Scientist: The target is the flagellar protein FlgN from Alcaligenes: MSLQTCLADQRQTLLDFEQLLAEENTLLLRSFEPQELAQITLRKYQLVERIEQQDQARAQLLQARELENNLQGLRYAAEEDELEEELEQLIELSEKVRNASDNNRILVDTFLVDTQQNLDALEAFTGRNTFYDASGKTQNTQSSLSLKV

The starting binder is this nanobody, numbered sequentially along its chain: QVQLQESGGGLVQAGGSLRLSCAASGNVYMILIAGWYRQAPGKERELVASILPFDRTIYADSVKGRFTISRDNAKNTVYLQMNSLKPEDTAVYYCAALIALDDDDDLENPEIDTYWGQGTQVTVSS

Computed backbone of the complex, before any changes:
Amino acid sequence: MSLQTCLADQRQTLLDFEQLLAEENTLLLRSFEPQELAQITLRKYQLVERIEQQDQARAQLLQARELENNLQGLRYAAEEDELEEELEQLIELSEKVRNASDNNRILVDTFLVDTQQNLDALEAFTGRNTFYDASGKTQNTQSSLSLKV
Amino acid sequence: QVQLQESGGGLVQAGGSLRLSCAASGNVYMILIAGWYRQAPGKERELVASILPFDRTIYADSVKGRFTISRDNAKNTVYLQMNSLKPEDTAVYYCAALIALDDDDDLENPEIDTYWGQGTQVTVSS
């Protein structure tokens, strides 16, 4: 696999991630069901795994050139293959994805805290045994959180 | 059907340590969110610690620095390491989790639901 192909594959994965984060942001700014957020979370796990595999493949290409697996080594390898512009675009896209992910993380954490509090309020109004089913999955909950990242 | 089972509770002297485990059994595809709650006699249940997607963690101020939540996805198990235990940590500890089910019909849109364990007693003597 060439460095050109590796960087192109990483770019496509980050574009997919950027689109997913935009979908998540839209979801978090409207009324949504918790299952919608959980589905996006599952898709995020799949993309993160793919990024990790691509990072490993890129590290092997740098190692074959006896370069360090860091930004300096990557810039040197990209210069050798005349891929400097492609690398800078990839770096810029990576920053956009990280910023979007950080912004959405704050909203997700707020929603998760609010969801725990809503579950506790619902339990208080309906009594402790109202939510029994055949599996026995019913408990009283109360949430008081100090969110720490 | 999914069930959560807590273990690892017991009696320990102040300053001691315990490790709670919460094993999810049944058709578990993925644990998305998990947490530990506790309820002392005469008190309301409170969140102790939660582990969120991508291993982000939340701790109650009363346990921060002493307790550590973690998970092992291969075993579908969530842990609470409790160090420097105090008598005020005495409570029944409950595990709760938001779980995506392993449903043969649609793995792209698995059913997601909340499950609770039955609790494990932790008693810290002075």

All structures and binding changes here are computed predictions, not measurements.

Is the binder's L32->R variant, in CDR1, expected to keep, gain or lose binding?

Colleague: It is likely to lose binding. Neither it nor the starting design has a reliable placement on FlgN, so no contacts explain the loss. L32 stays.

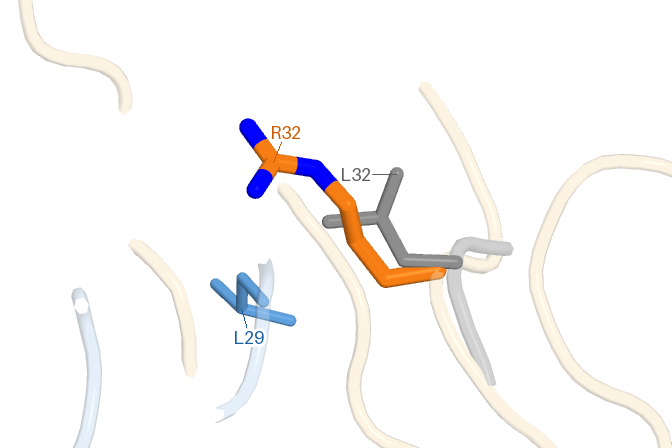
L32->R near target L29, with the old binder overlaid on the new pose, the old side chain gray, the new one orange and the target blue. Here and below, any dashes link polar atoms that lie close in one sampled model; the text follows the consensus of the predictions, so the two can differ.

Scientist: Say what T57->I, in CDR2, does to the interaction.

Colleague: It is predicted to tighten it greatly. The binder now takes up a defined position, yet I57 makes no consistent contact with FlgN. The effect may be indirect, perhaps through the shape of CDR2. This becomes the best design so far, and I57 is carried forward.

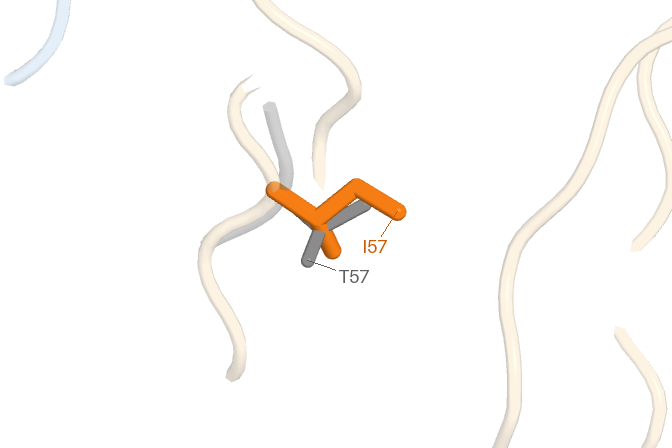
T57->I, with the old binder overlaid on the new pose and no target residue close enough to draw.

Scientist: Is the F54->L variant, also in CDR2, a stronger binder?

Colleague: No, it is predicted to be much weaker. F54 rests against target K44 and Y45, with a backbone hydrogen bond to Y45. With leucine, the binder's placement becomes uncertain, which suggests that the broad aromatic ring supplies packing a smaller hydrophobic group cannot.

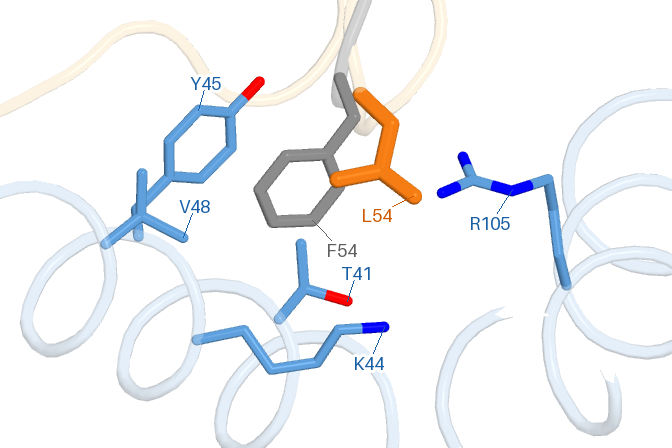
F54->L overlaid on the earlier pose, near target K44, Y45 and V48.

Scientist: Is I33->N, in CDR1, stronger or weaker than the best design so far?

Colleague: Far weaker, by prediction. I33 lies against target Q116, whereas the asparagine variant has no clear binding position. An amide could in principle hydrogen-bond to glutamine, but nonpolar bulk seems more useful here.

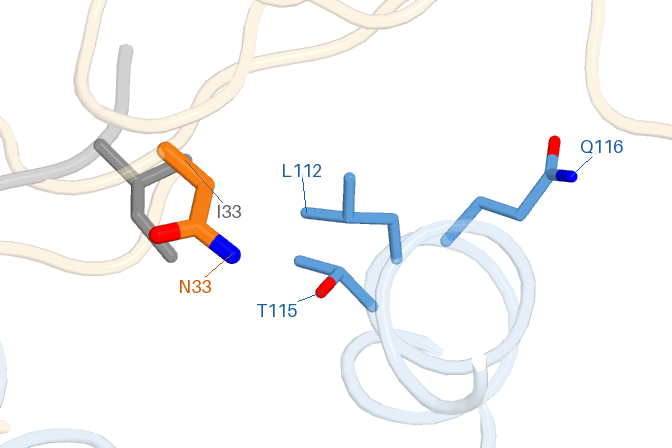
I33->N near target L112, T115 and Q116.

Scientist: Should L98->R, in CDR3, keep, gain or lose binding?

Colleague: It is likely to lose a great deal. L98 touches the ring of target F125, and with arginine no dependable complex emerges. A charged group is probably costly to bury at this hydrophobic contact.

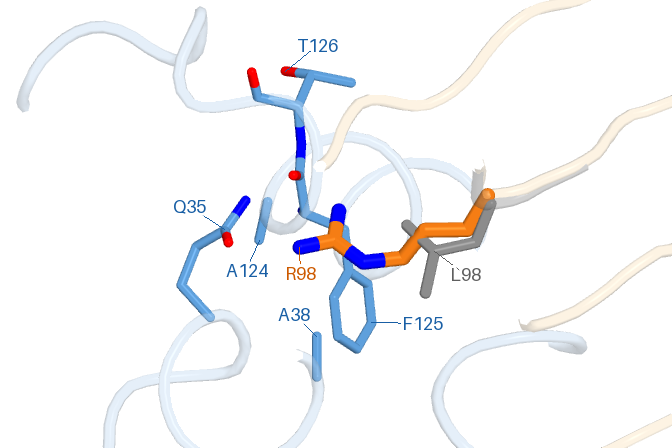
L98->R overlaid on the earlier pose, near target A38, F125 and T126.

Scientist: What does L32->Y do to the interaction?

Colleague: It is expected to loosen it sharply. In the best design so far, L32 nestles against L42 and Y45 on a target helix. Tyrosine leaves the docking unresolved, perhaps because its rigid ring and hydroxyl fit that patch poorly.

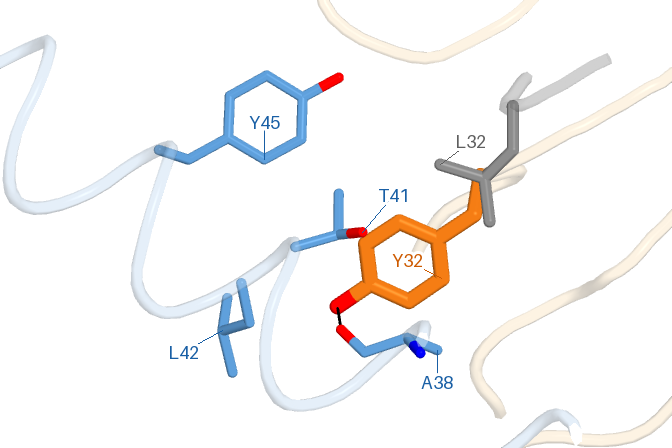
L32->Y near target A38, T41, L42 and Y45.

Scientist: Does A100->M, in CDR3, make a stronger binder?

Colleague: No, the prediction is a much weaker one. The methyl group of A100 meets target L42, while the methionine variant cannot be placed reliably. There may be too little room for a long side chain.

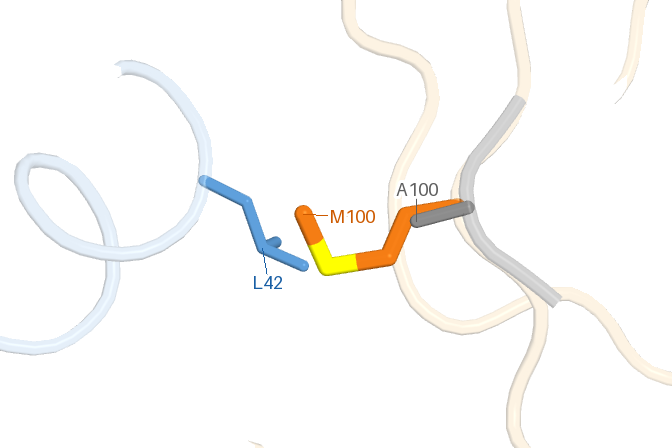
A100->M overlaid on the earlier pose, beside target L42.

Scientist: Is L32->G stronger or weaker than the best design so far?

Colleague: Much weaker, as modelled. Glycine removes the side chain that meets target L42 and Y45, and the binder loses its defined position. Lost packing and a more flexible CDR1 could both contribute.

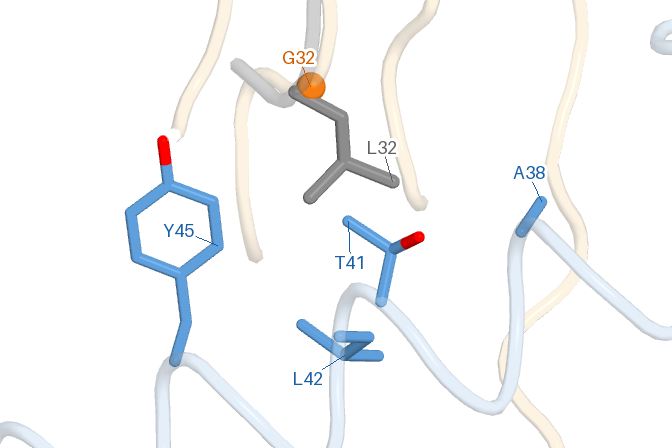
L32->G overlaid on the earlier pose, near target L42 and Y45.

Scientist: Is L32->W expected to keep, gain or lose binding?

Colleague: It is likely to lose binding, though less than with tyrosine or glycine. The binder shifts, and W32 trades target L42 and Y45 for L37, A38, T41, L112 and F125, hydrogen-bonding to T41. Meanwhile, binder P110 loses its backbone hydrogen bond to target Q39, and binder I112 stops touching that residue. The ring apparently finds a new site at the expense of CDR3, so leucine stays.

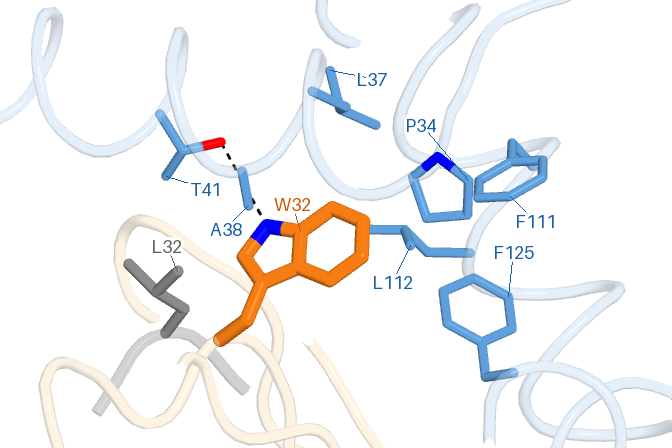
L32->W near target L37, A38, T41, L112 and F125.

Scientist: Say what R56->H, in CDR2, does to the interaction.

Colleague: It is predicted to loosen it greatly. R56 lies against target D109 and forms a salt bridge with it. H56 instead touches and hydrogen-bonds to target R105, and the binder moves. Binder I58 gains contact with target L112, but target Q116 loses its packing with binder I33 and its hydrogen bonds with binder Y37. Shorter and mostly neutral, histidine probably cannot replace the charge pair that anchors this region.

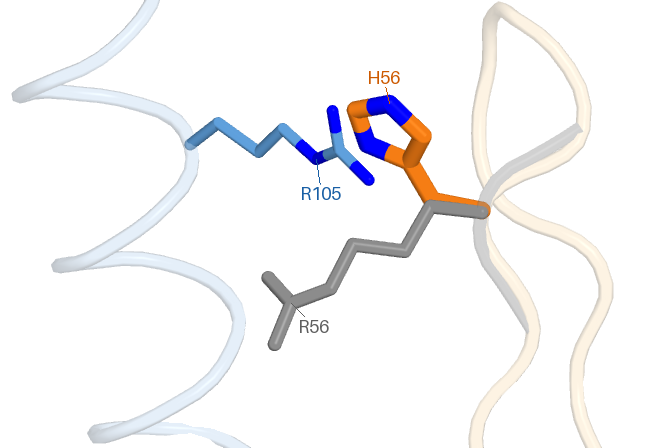
R56->H beside target R105, with the old binder overlaid on the new pose.

Scientist: Is the L52->G variant, in the same loop, a stronger binder?

Colleague: No, it is expected to be far weaker. L52 makes a hydrophobic contact with target L112. Glycine offers no side chain for it, which may be why the variant finds no convincing placement.

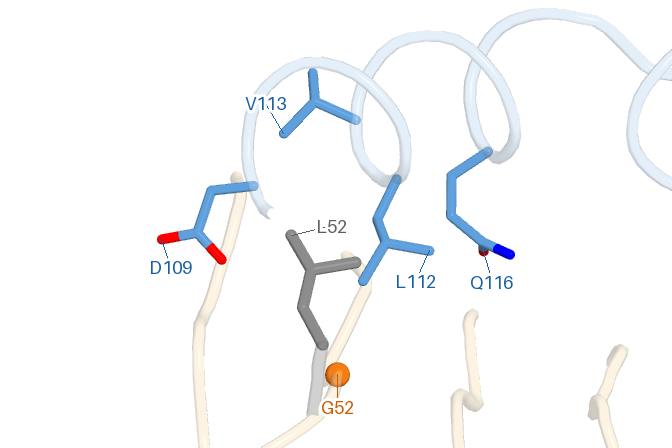
L52->G overlaid on the earlier pose, near target L112, V113 and Q116.

Scientist: Is L32->V stronger or weaker than the best design so far?

Colleague: Far weaker in the prediction. The docking becomes uncertain even though valine is hydrophobic. It is shorter and branches nearer the backbone, so it may not reach target L42 and Y45. Together with the other edits here, this suggests that leucine's particular shape matters.

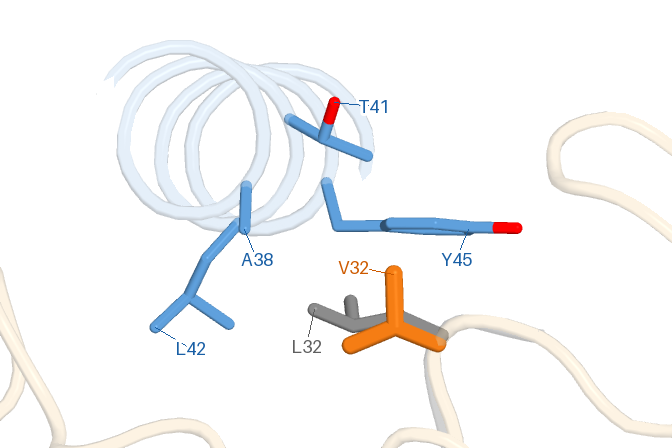
L32->V overlaid on the earlier pose, near target L42 and Y45.

Scientist: Would S50->P, in CDR2, keep, gain or lose binding?

Colleague: A large loss is likely. S50 hydrogen-bonds to target Q116, whereas P50 has no lasting contact and the binder sits differently. Proline lacks the hydroxyl and may also distort the local backbone.

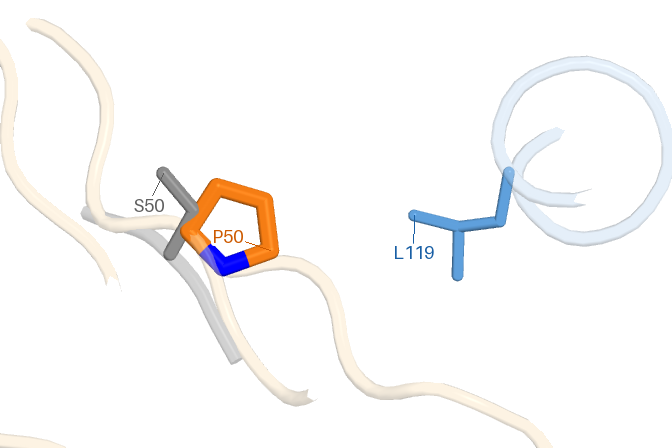
S50->P near target L119, with the old binder overlaid on the new pose.

Scientist: What does P110->H, in CDR3, do to the interaction?

Colleague: It is predicted to tighten it. The binder shifts, but H110 keeps proline's backbone hydrogen bond to target Q39 and its contact with target L42, so the contacts do not explain the gain. H110 joins I57 in the best design so far.

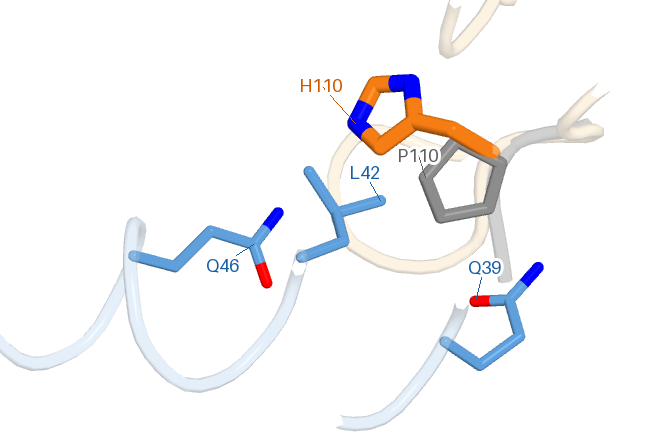
P110->H near target Q39, L42 and Q46.

Scientist: Is the A100->W variant a stronger binder?

Colleague: No, it is modelled as much weaker. A100 still touches target L42, and tryptophan leaves the binder without a settled position. As with methionine, crowding is a plausible cause, and alanine stays.

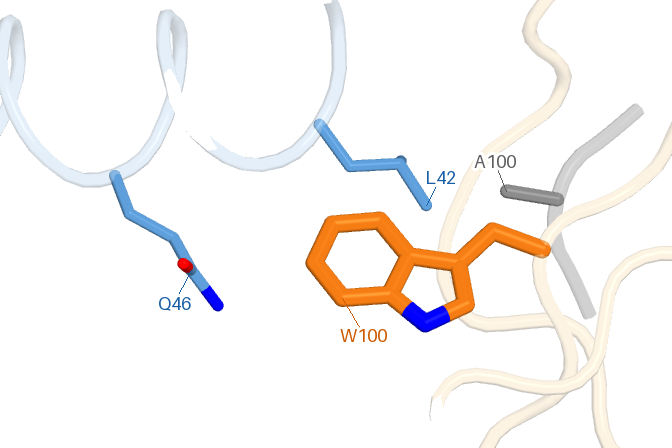
A100->W near target L42 and Q46.

Scientist: Is T114->I, in CDR3, stronger or weaker than the best design so far?

Colleague: Stronger, by prediction. T114 touches target L122, and I114 keeps that contact while also reaching T126 in a target loop. The binder shifts, and its E111 gains a salt bridge with target R128. The larger nonpolar side chain probably covers this patch better, and the new charge pair may help. The edit is kept.

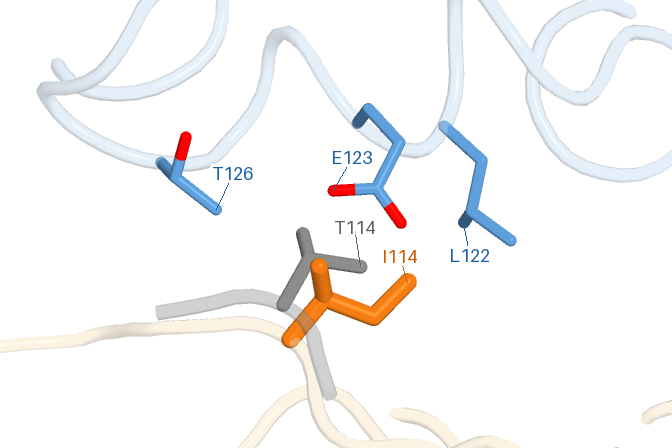
T114->I near target L122, E123 and T126.

Scientist: Which design is best overall?

Colleague: The one carrying T57->I, P110->H and T114->I, predicted to bind far better than the start: QVQLQESGGGLVQAGGSLRLSCAASGNVYMILIAGWYRQAPGKERELVASILPFDRIIYADSVKGRFTISRDNAKNTVYLQMNSLKPEDTAVYYCAALIALDDDDDLENHEIDIYWGQGTQVTVSS

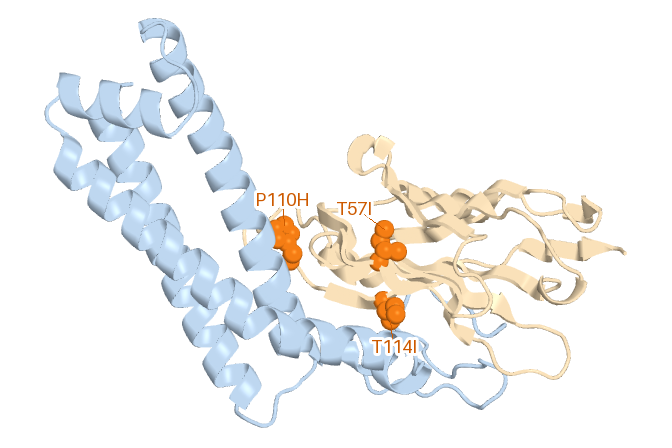
The final complex, with FlgN pale blue, the binder pale orange and the side chains that differ from the start as orange spheres.

Scientist: What does this target want from a binder?

Colleague: The predictions favor closely fitted hydrophobic side chains, supported by specific polar contacts. Around target L42 and Y45, that means leucine at binder position 32, an aromatic ring at 54 and a small alanine at 100. Further along FlgN, binder L52 covers target L112, binder L98 meets target F125, and binder I114 spans target L122 and T126.

They also favor a positive charge at binder position 56 for target D109, and serine at 50 to hydrogen-bond with target Q116. The binder's framework residues Y37 and W116 contact target L119 and L122, and its acidic E111 and D113 pair with target R128, though no edit tests those positions. Binder I33, I57 and H110 are preferred for reasons the final contacts do not settle.

The predictions disfavor adding bulk at binder position 100, resizing L32, trimming L52 or F54, making I33 polar or L98 charged, placing proline at 50, and giving up the salt bridge of R56.